# Designing a minibinder for a Pandoraea membrane protein

Target, a membrane protein from Pandoraea (possibly one domain of it): MEPECEKYVNPTPVAAATSAPVKRITLDASLLFGFNQFALSDLRPEGRAKLDSIAASLGDNVAHGERIKVAGYTDRIGSQAYNQQLSLHRAQTVRDYFASRGIDAHRIDAVGMGSANPVSSECPDGRSTAAVQCLAVDRRVTIETVPVVASQPH

Starting binder: DDDDFSSEPEREVARQLRESLEEFKEKKDEEDKELLLKYIIGEVAFYAYPKISYRRLRRIVRKVFREKGVSKKTLRKALRYLRKFKRSLDEQ

All structures and binding effects here are computed, not measured, and may be mistaken.

## Y39V/F85T/S88W

Q: The binder's Tyr39 rests against the target's Phe35, Ile77, Gly78 and Tyr82. Binder Phe85 touches target Asn36 and Phe38, while binder Ser88 meets target Phe38 and hydrogen-bonds to Asp42. What does replacing all three do?

A: Predicted affinity falls sharply. No reliable bound arrangement emerges, so new contacts cannot be read and no single substitution can be blamed.

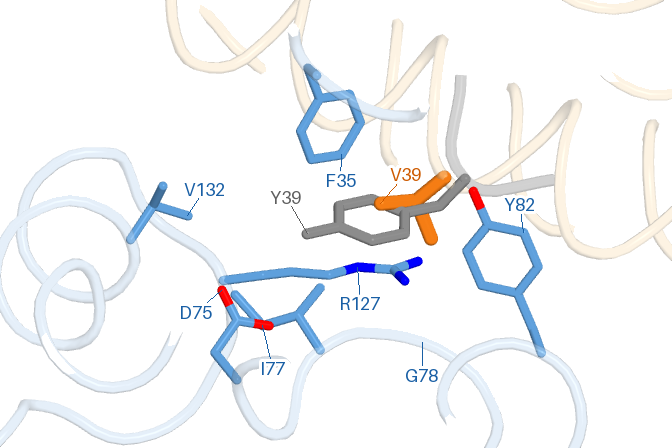
Y39V near target Phe35, Ile77 and Tyr82, with the old side chain gray, the new one orange and target residues blue. Throughout, dashed lines are the polar contacts of just the one model drawn; the text follows the consensus of the predictions, so the two can differ.

## L36Q/Y39I

Q: Binder Leu36 only grazes the target's Arg127, and binder Tyr39 lies between target Phe35 and Tyr82. How do glutamine and isoleucine compare?

A: Predicted affinity is about level, and the starting design remains the running best. Gln36 hydrogen-bonds to target Arg127, and Ile39 keeps target Ile77, Gly78 and Tyr82 but loses Phe35. Binder Glu31 replaces Asp32 in bonding to target Thr129. Gains and losses may cancel.

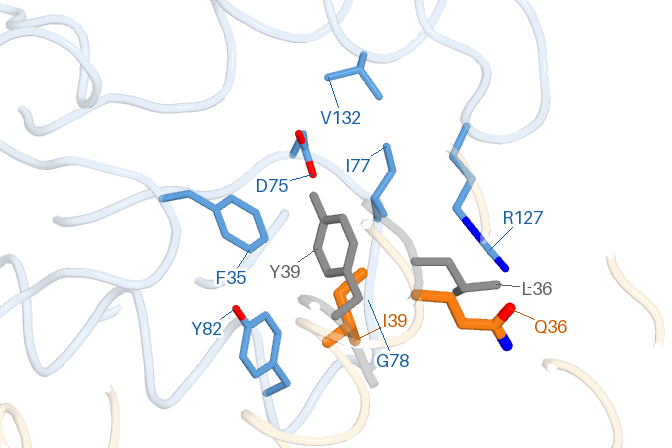
Y39I and L36Q near target Phe35, Tyr82 and Arg127.

## E23Y/E43D

Q: Binder Glu23 and Glu43 both form salt bridges with the target's Arg127. Glu43 also touches target Tyr82 and hydrogen-bonds to the Ser79 backbone. What follows from tyrosine and aspartate here?

A: The pair is expected to reduce affinity greatly, and the complex cannot be modelled with confidence. Tyrosine removes a charge and aspartate shortens the reach of the other, so both links to the arginine may suffer.

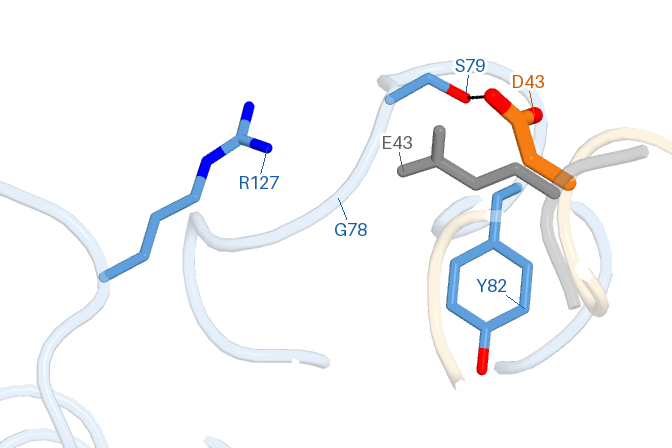
E43D near target Ser79, Tyr82 and Arg127.

## S6D/L35V

Q: Binder Ser6, in a loop, has no lasting contact with the target. Binder Leu35, on helix 2, leans on target Phe35 and Val132. What is the effect of aspartate and valine?

A: Predicted affinity rises, making this variant the running best. Asp6 stays clear of the target, Val35 only brushes target Phe35, Thr129 and Val132, and binder Tyr39 gains a hydrogen bond to target Asp75. The smaller valine may let the helix settle differently, though neither substitution is tested alone.

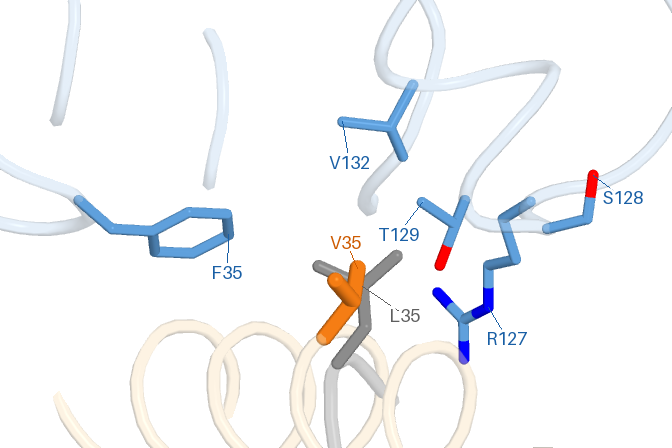
L35V near target Phe35, Thr129 and Val132.

## L36M/Y47F

Q: In the running best, binder Leu36 lies against the target's Arg127, while binder Tyr47 makes no stable contact. How do these two conservative substitutions fare?

A: They are expected to reduce affinity and are dropped. Met36 still touches target Arg127, and Phe47 remains off the interface. Binder Tyr39 loses its hydrogen bond to target Asp75, which may matter, but the contacts do not show why it breaks.

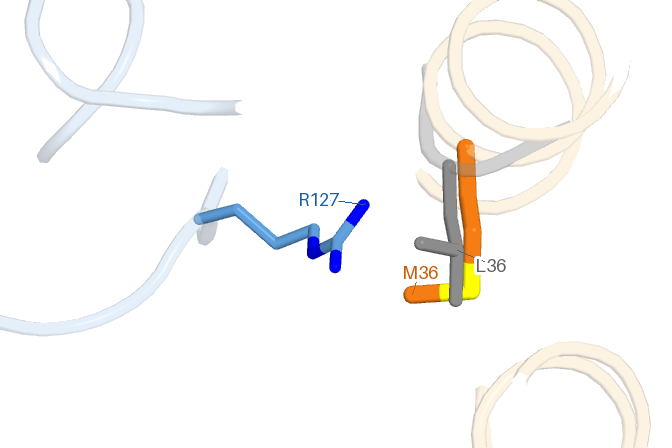
L36M beside target Arg127.

## K38R/F46Y/F85H

Q: Binder Lys38 touches the target's Phe35, and its backbone bonds to Asn36. Binder Phe46 nestles among target Phe38, Tyr82, Gln85, Leu86 and His89, and binder Phe85 meets target Asn36 and Phe38. What happens when all three change?

A: There is a large fall in predicted affinity. Tyr46 keeps its neighbours and adds a hydrogen bond to the target's Gln85 backbone, but Arg38 loses the bond to target Asn36. His85 and binder Leu89 lose target Phe38, and binder Tyr39 leaves target Gly78 and Tyr82. The lost packing probably outweighs the new bond.

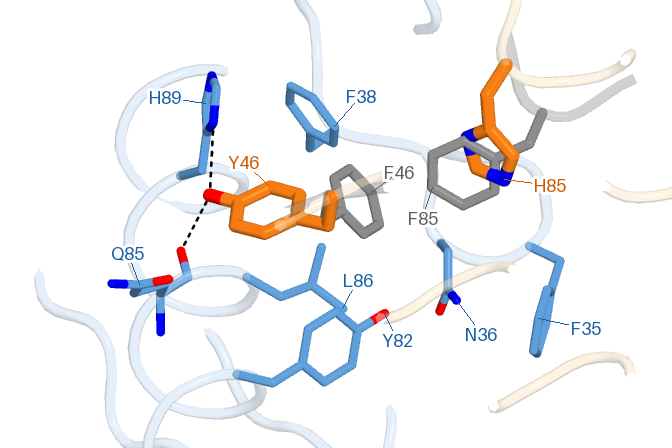
F46Y and F85H near target Asn36, Phe38 and Gln85, with the old binder laid onto the new pose.

## F85I

Q: Binder Phe85, on helix 4, contacts the target's Asn36 and Phe38. What does isoleucine do on its own?

A: It is expected to enhance affinity, and it joins S6D/L35V in the running best. Ile85 retains only target Asn36, while binder Glu91 gains a hydrogen bond to the target's Ser41 backbone. A smaller, still hydrophobic side chain may let this helix seat better.

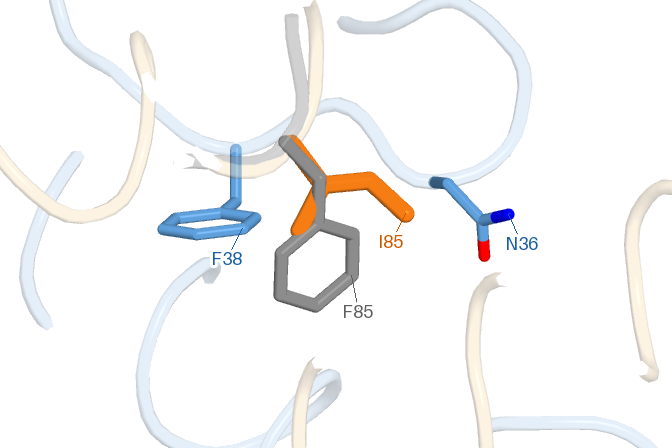
F85I beside target Asn36 and Phe38.

## E31D/G42P/L89Y

Q: Binder Glu31 touches the target's Thr129 and bonds to it through its backbone. Binder Gly42 skims target Asn36 and Tyr82, and binder Leu89 rests on target Phe38. How does this trio of substitutions perform?

A: Predicted affinity falls steeply. Asp31 keeps the backbone bond, Pro42 presses on target Asn36 and Tyr82, and Tyr89 stays on target Phe38. However, binder Tyr39, Glu43 and Phe46 lose their links to target Tyr82, Arg127 and Phe38, respectively. Proline may distort helix 2, which carries all three, though it is not tested alone.

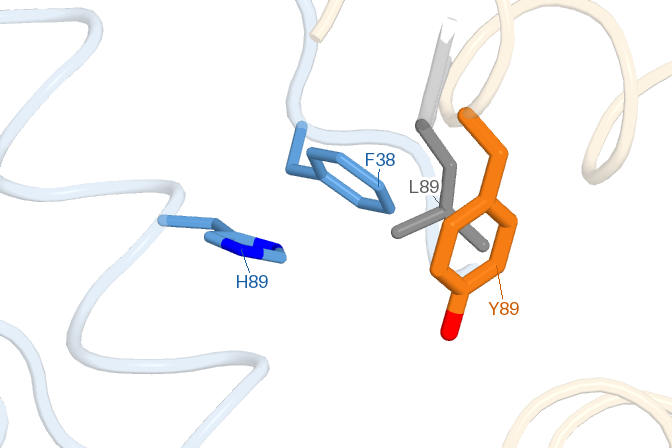
L89Y near target Phe38 and His89.

## E31N/K38M/G42L

Q: On binder helix 2, Glu31 holds the target's Thr129, Lys38 meets target Phe35 and Asn36, and Gly42 lies close to target Asn36 and Tyr82. What comes of asparagine, methionine and leucine?

A: Together they are expected to reduce affinity substantially. Asn31 scarcely reaches target Thr129, Met38 keeps only target Phe35, and Leu42 sits against target Asn36 and Tyr82. Binder Glu43 again loses its salt bridge to target Arg127. Both variants replacing binder Gly42 fare poorly, suggesting little room there, although each carries other changes.

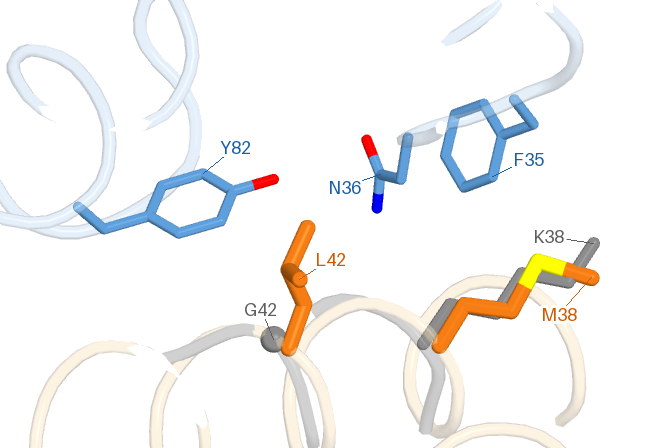
K38M and G42L near target Phe35, Asn36 and Tyr82.

## E23A/V35F/E91A

Q: Binder Glu23 pairs with the target's Arg127, binder Val35 touches target Thr129, and binder Glu91 touches target Ala39 and hydrogen-bonds to Ser41. What results from two alanines and a phenylalanine?

A: Predicted affinity falls. The binder's new Phe35 reaches the target's Phe35, Thr129 and Val132, but the alanines give up the glutamates' polar bonds, and binder Glu43 also loses its salt bridge to target Arg127. The added packing apparently cannot compensate.

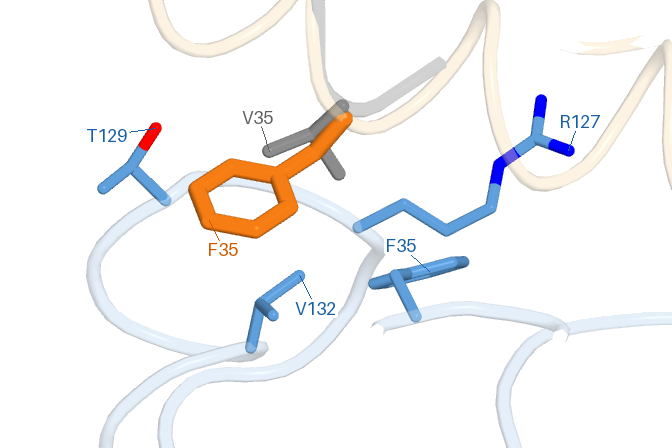
V35F near the target's Phe35, Thr129 and Val132.

## E23Q/F46D

Q: Binder Glu23 forms a salt bridge with the target's Arg127, and binder Phe46 sits among target Phe38, Tyr82, Gln85, Leu86 and His89. What if the first loses its charge and the second gains one?

A: A large reduction in affinity is expected, with no dependable model of the complex. Burying aspartate in a largely hydrophobic pocket is probably costly, and neutralizing binder Glu23 may add to the loss.

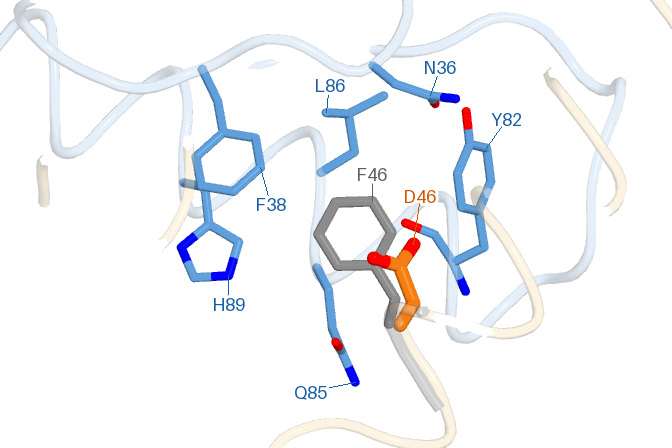
F46D near target Phe38, Tyr82 and Leu86, with the variant laid onto the earlier design's pose.

## D32F/F46W/K84E

Q: Binder Asp32 touches the target's Ser128 and hydrogen-bonds to Thr129. Binder Phe46 occupies the pocket by target Phe38 and Leu86, and binder Lys84 grazes target Gln37. How do two large rings and a charge reversal fare?

A: Predicted affinity falls a long way. Phe32 touches target Thr129 without hydrogen bonds, Trp46 loses target Leu86, and Glu84 makes no lasting contact. Binder Glu31 and Glu43 also lose their bonds to target Thr129 and Arg127. Tryptophan may fit the pocket poorly, but the lost polar bonds are an equally plausible cause.

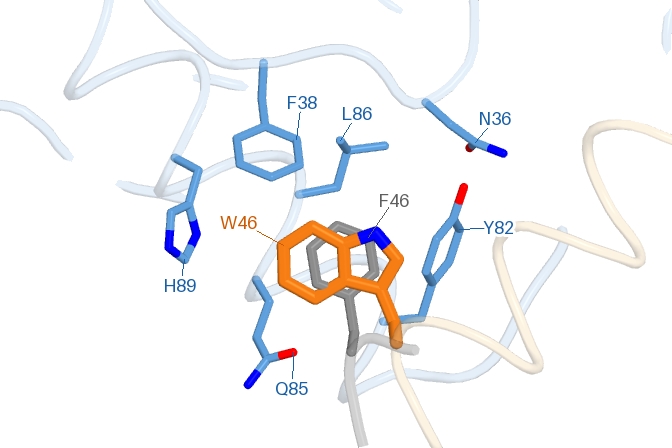
F46W near target Phe38, Tyr82, Leu86 and His89.

## E67G

Q: Binder Glu67 sits on helix 3, with no stable target contact. What does glycine do here?

A: Predicted affinity is essentially unchanged, and the substitution is not kept. Gly67 also stays away from the target, which probably explains the indifference.

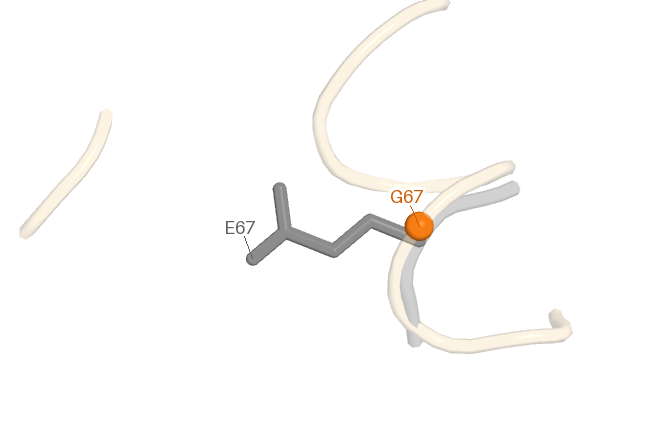
E67G, with no target residue close enough to draw.

## E43K

Q: Binder Glu43 engages the target's Ser79 backbone, Tyr82 and Arg127. What is the effect of lysine alone?

A: This one substitution is expected to reduce affinity drastically. Lys43 merely touches target Ser79, and binder Glu31 loses its backbone bond to target Thr129. A positive charge is likely repelled by target Arg127, and lysine cannot accept the hydrogen bond that glutamate took from the backbone.

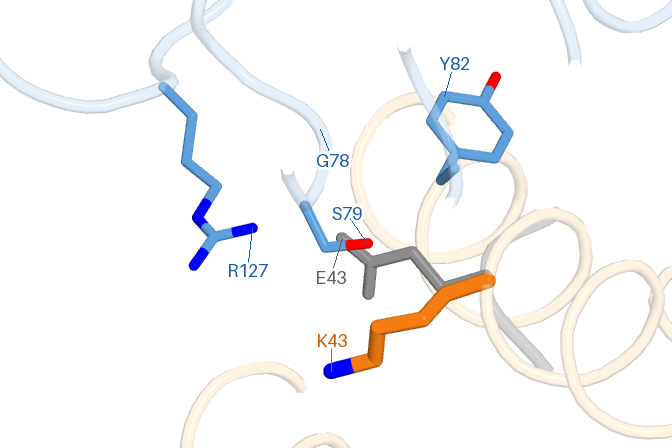
E43K near target Ser79, Tyr82 and Arg127.

## S88V

Q: Binder Ser88 lies against the target's Phe38 and hydrogen-bonds to Asp42. How does valine compare?

A: Predicted affinity falls markedly. Val88 touches target Phe38 and Ala39, and binder Arg87 now pairs with target Asp42. Yet binder Glu31, Glu91 and Gln92 lose hydrogen bonds to target Thr129, the Ser41 backbone and Thr93, respectively. Valine branches close to the backbone and may nudge helix 4 out of place.

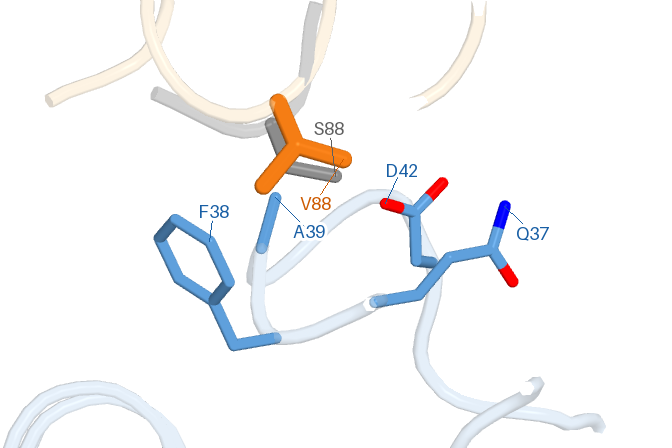
S88V near target Phe38, Ala39 and Asp42.

## E31Q/Y39H/S88Q

Q: Binder Glu31 contacts the target's Thr129. Binder Tyr39 touches target Phe35, Ile77 and Tyr82 and bonds to Asp75, while binder Ser88 meets target Phe38 and Asp42. What do two glutamines and a histidine bring?

A: Predicted affinity holds roughly steady, so the running best stands. Gln31 preserves its contacts, and His39 keeps the packing without the bond to target Asp75. Gln88 hydrogen-bonds to the target backbone at Asn36, Phe38 and Ala39. These bonds may offset losses, including binder Glu43's salt bridge to target Arg127.

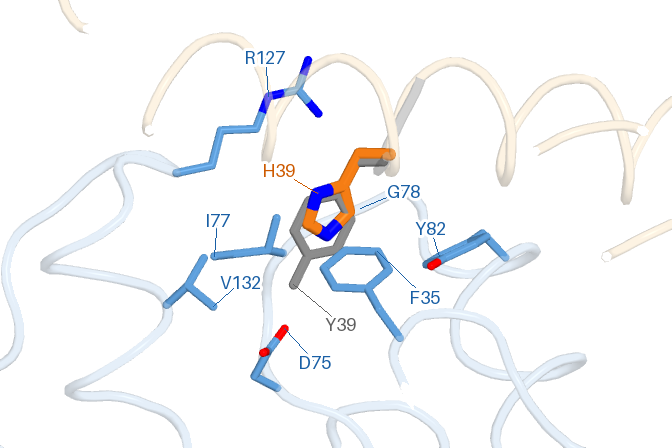
Y39H near target Phe35, Asp75, Ile77 and Tyr82.

## K68Y/S88A/Q92M

Q: Binder Lys68 has no lasting target contact, and binder Ser88 meets target Phe38 and Asp42. Binder Gln92, at the chain's end, touches target Phe38 and His89 and bonds to Thr93. What happens with tyrosine, alanine and methionine?

A: Predicted affinity rises, and all three are kept. Tyr68 stays off the interface. Ala88 and Met92 retain their packing but give up the hydrogen bonds, while binder Ile85 gains target Phe38 and binder Glu43 packs against target Ser79. A more hydrophobic surround may suit target Phe38, though no substitution can be credited individually.

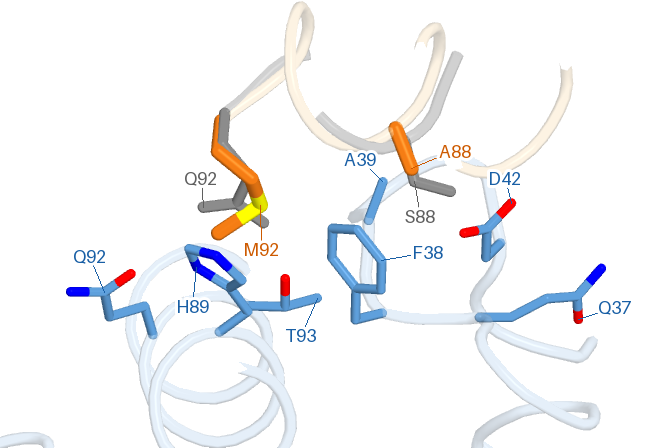
Q92M and S88A near target Phe38, Asp42, His89 and Thr93.

## The final design and what the target favors

The best design overall carries S6D/L35V/K68Y/F85I/S88A/Q92M. It has a confidently modelled interface and a predicted affinity far above the starting binder's.

Final sequence: DDDDFDSEPEREVARQLRESLEEFKEKKDEEDKEVLLKYIIGEVAFYAYPKISYRRLRRIVRKVFREYGVSKKTLRKALRYLRKIKRALDEM

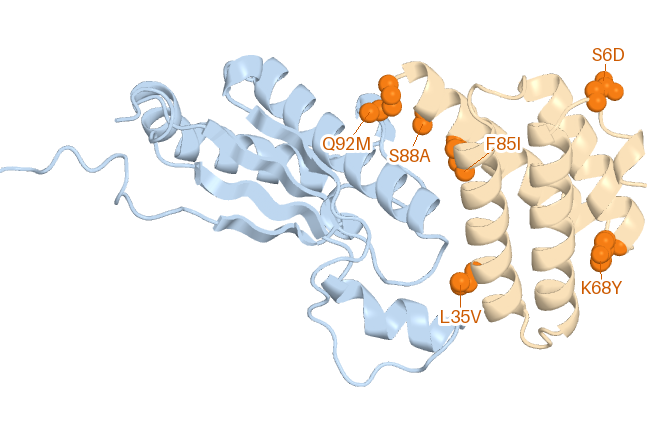
The final complex, with the target pale blue, the binder pale orange and the changed side chains as orange spheres.

The predictions favor hydrophobic packing around the target's Phe38, supplied by binder Phe46, Ile85, Ala88, Leu89 and Met92. Every variant replacing Phe46 fares much worse, though always alongside other substitutions. Isoleucine outperforms phenylalanine at binder position 85. Position 88 accommodates serine, alanine or flexible glutamine, but disfavors branched valine.

Polar contacts flank this core. The predictions favor binder Glu23 and Glu43 facing target Arg127, binder Glu31 and Asp32 at target Thr129, and binder Glu91 at target Ser41. Binder Tyr39 spans target Phe35 and Tyr82 and bonds to Asp75, though isoleucine and histidine appear tolerable in the combinations tried.

Small residues seem preferable at binder positions 35 and 42. The clearest things to avoid are lysine at binder position 43 and valine at 88. With less certainty, the predictions also argue against a charge at 46, proline or leucine at 42, and trading the flanking acidic residues for hydrophobic ones.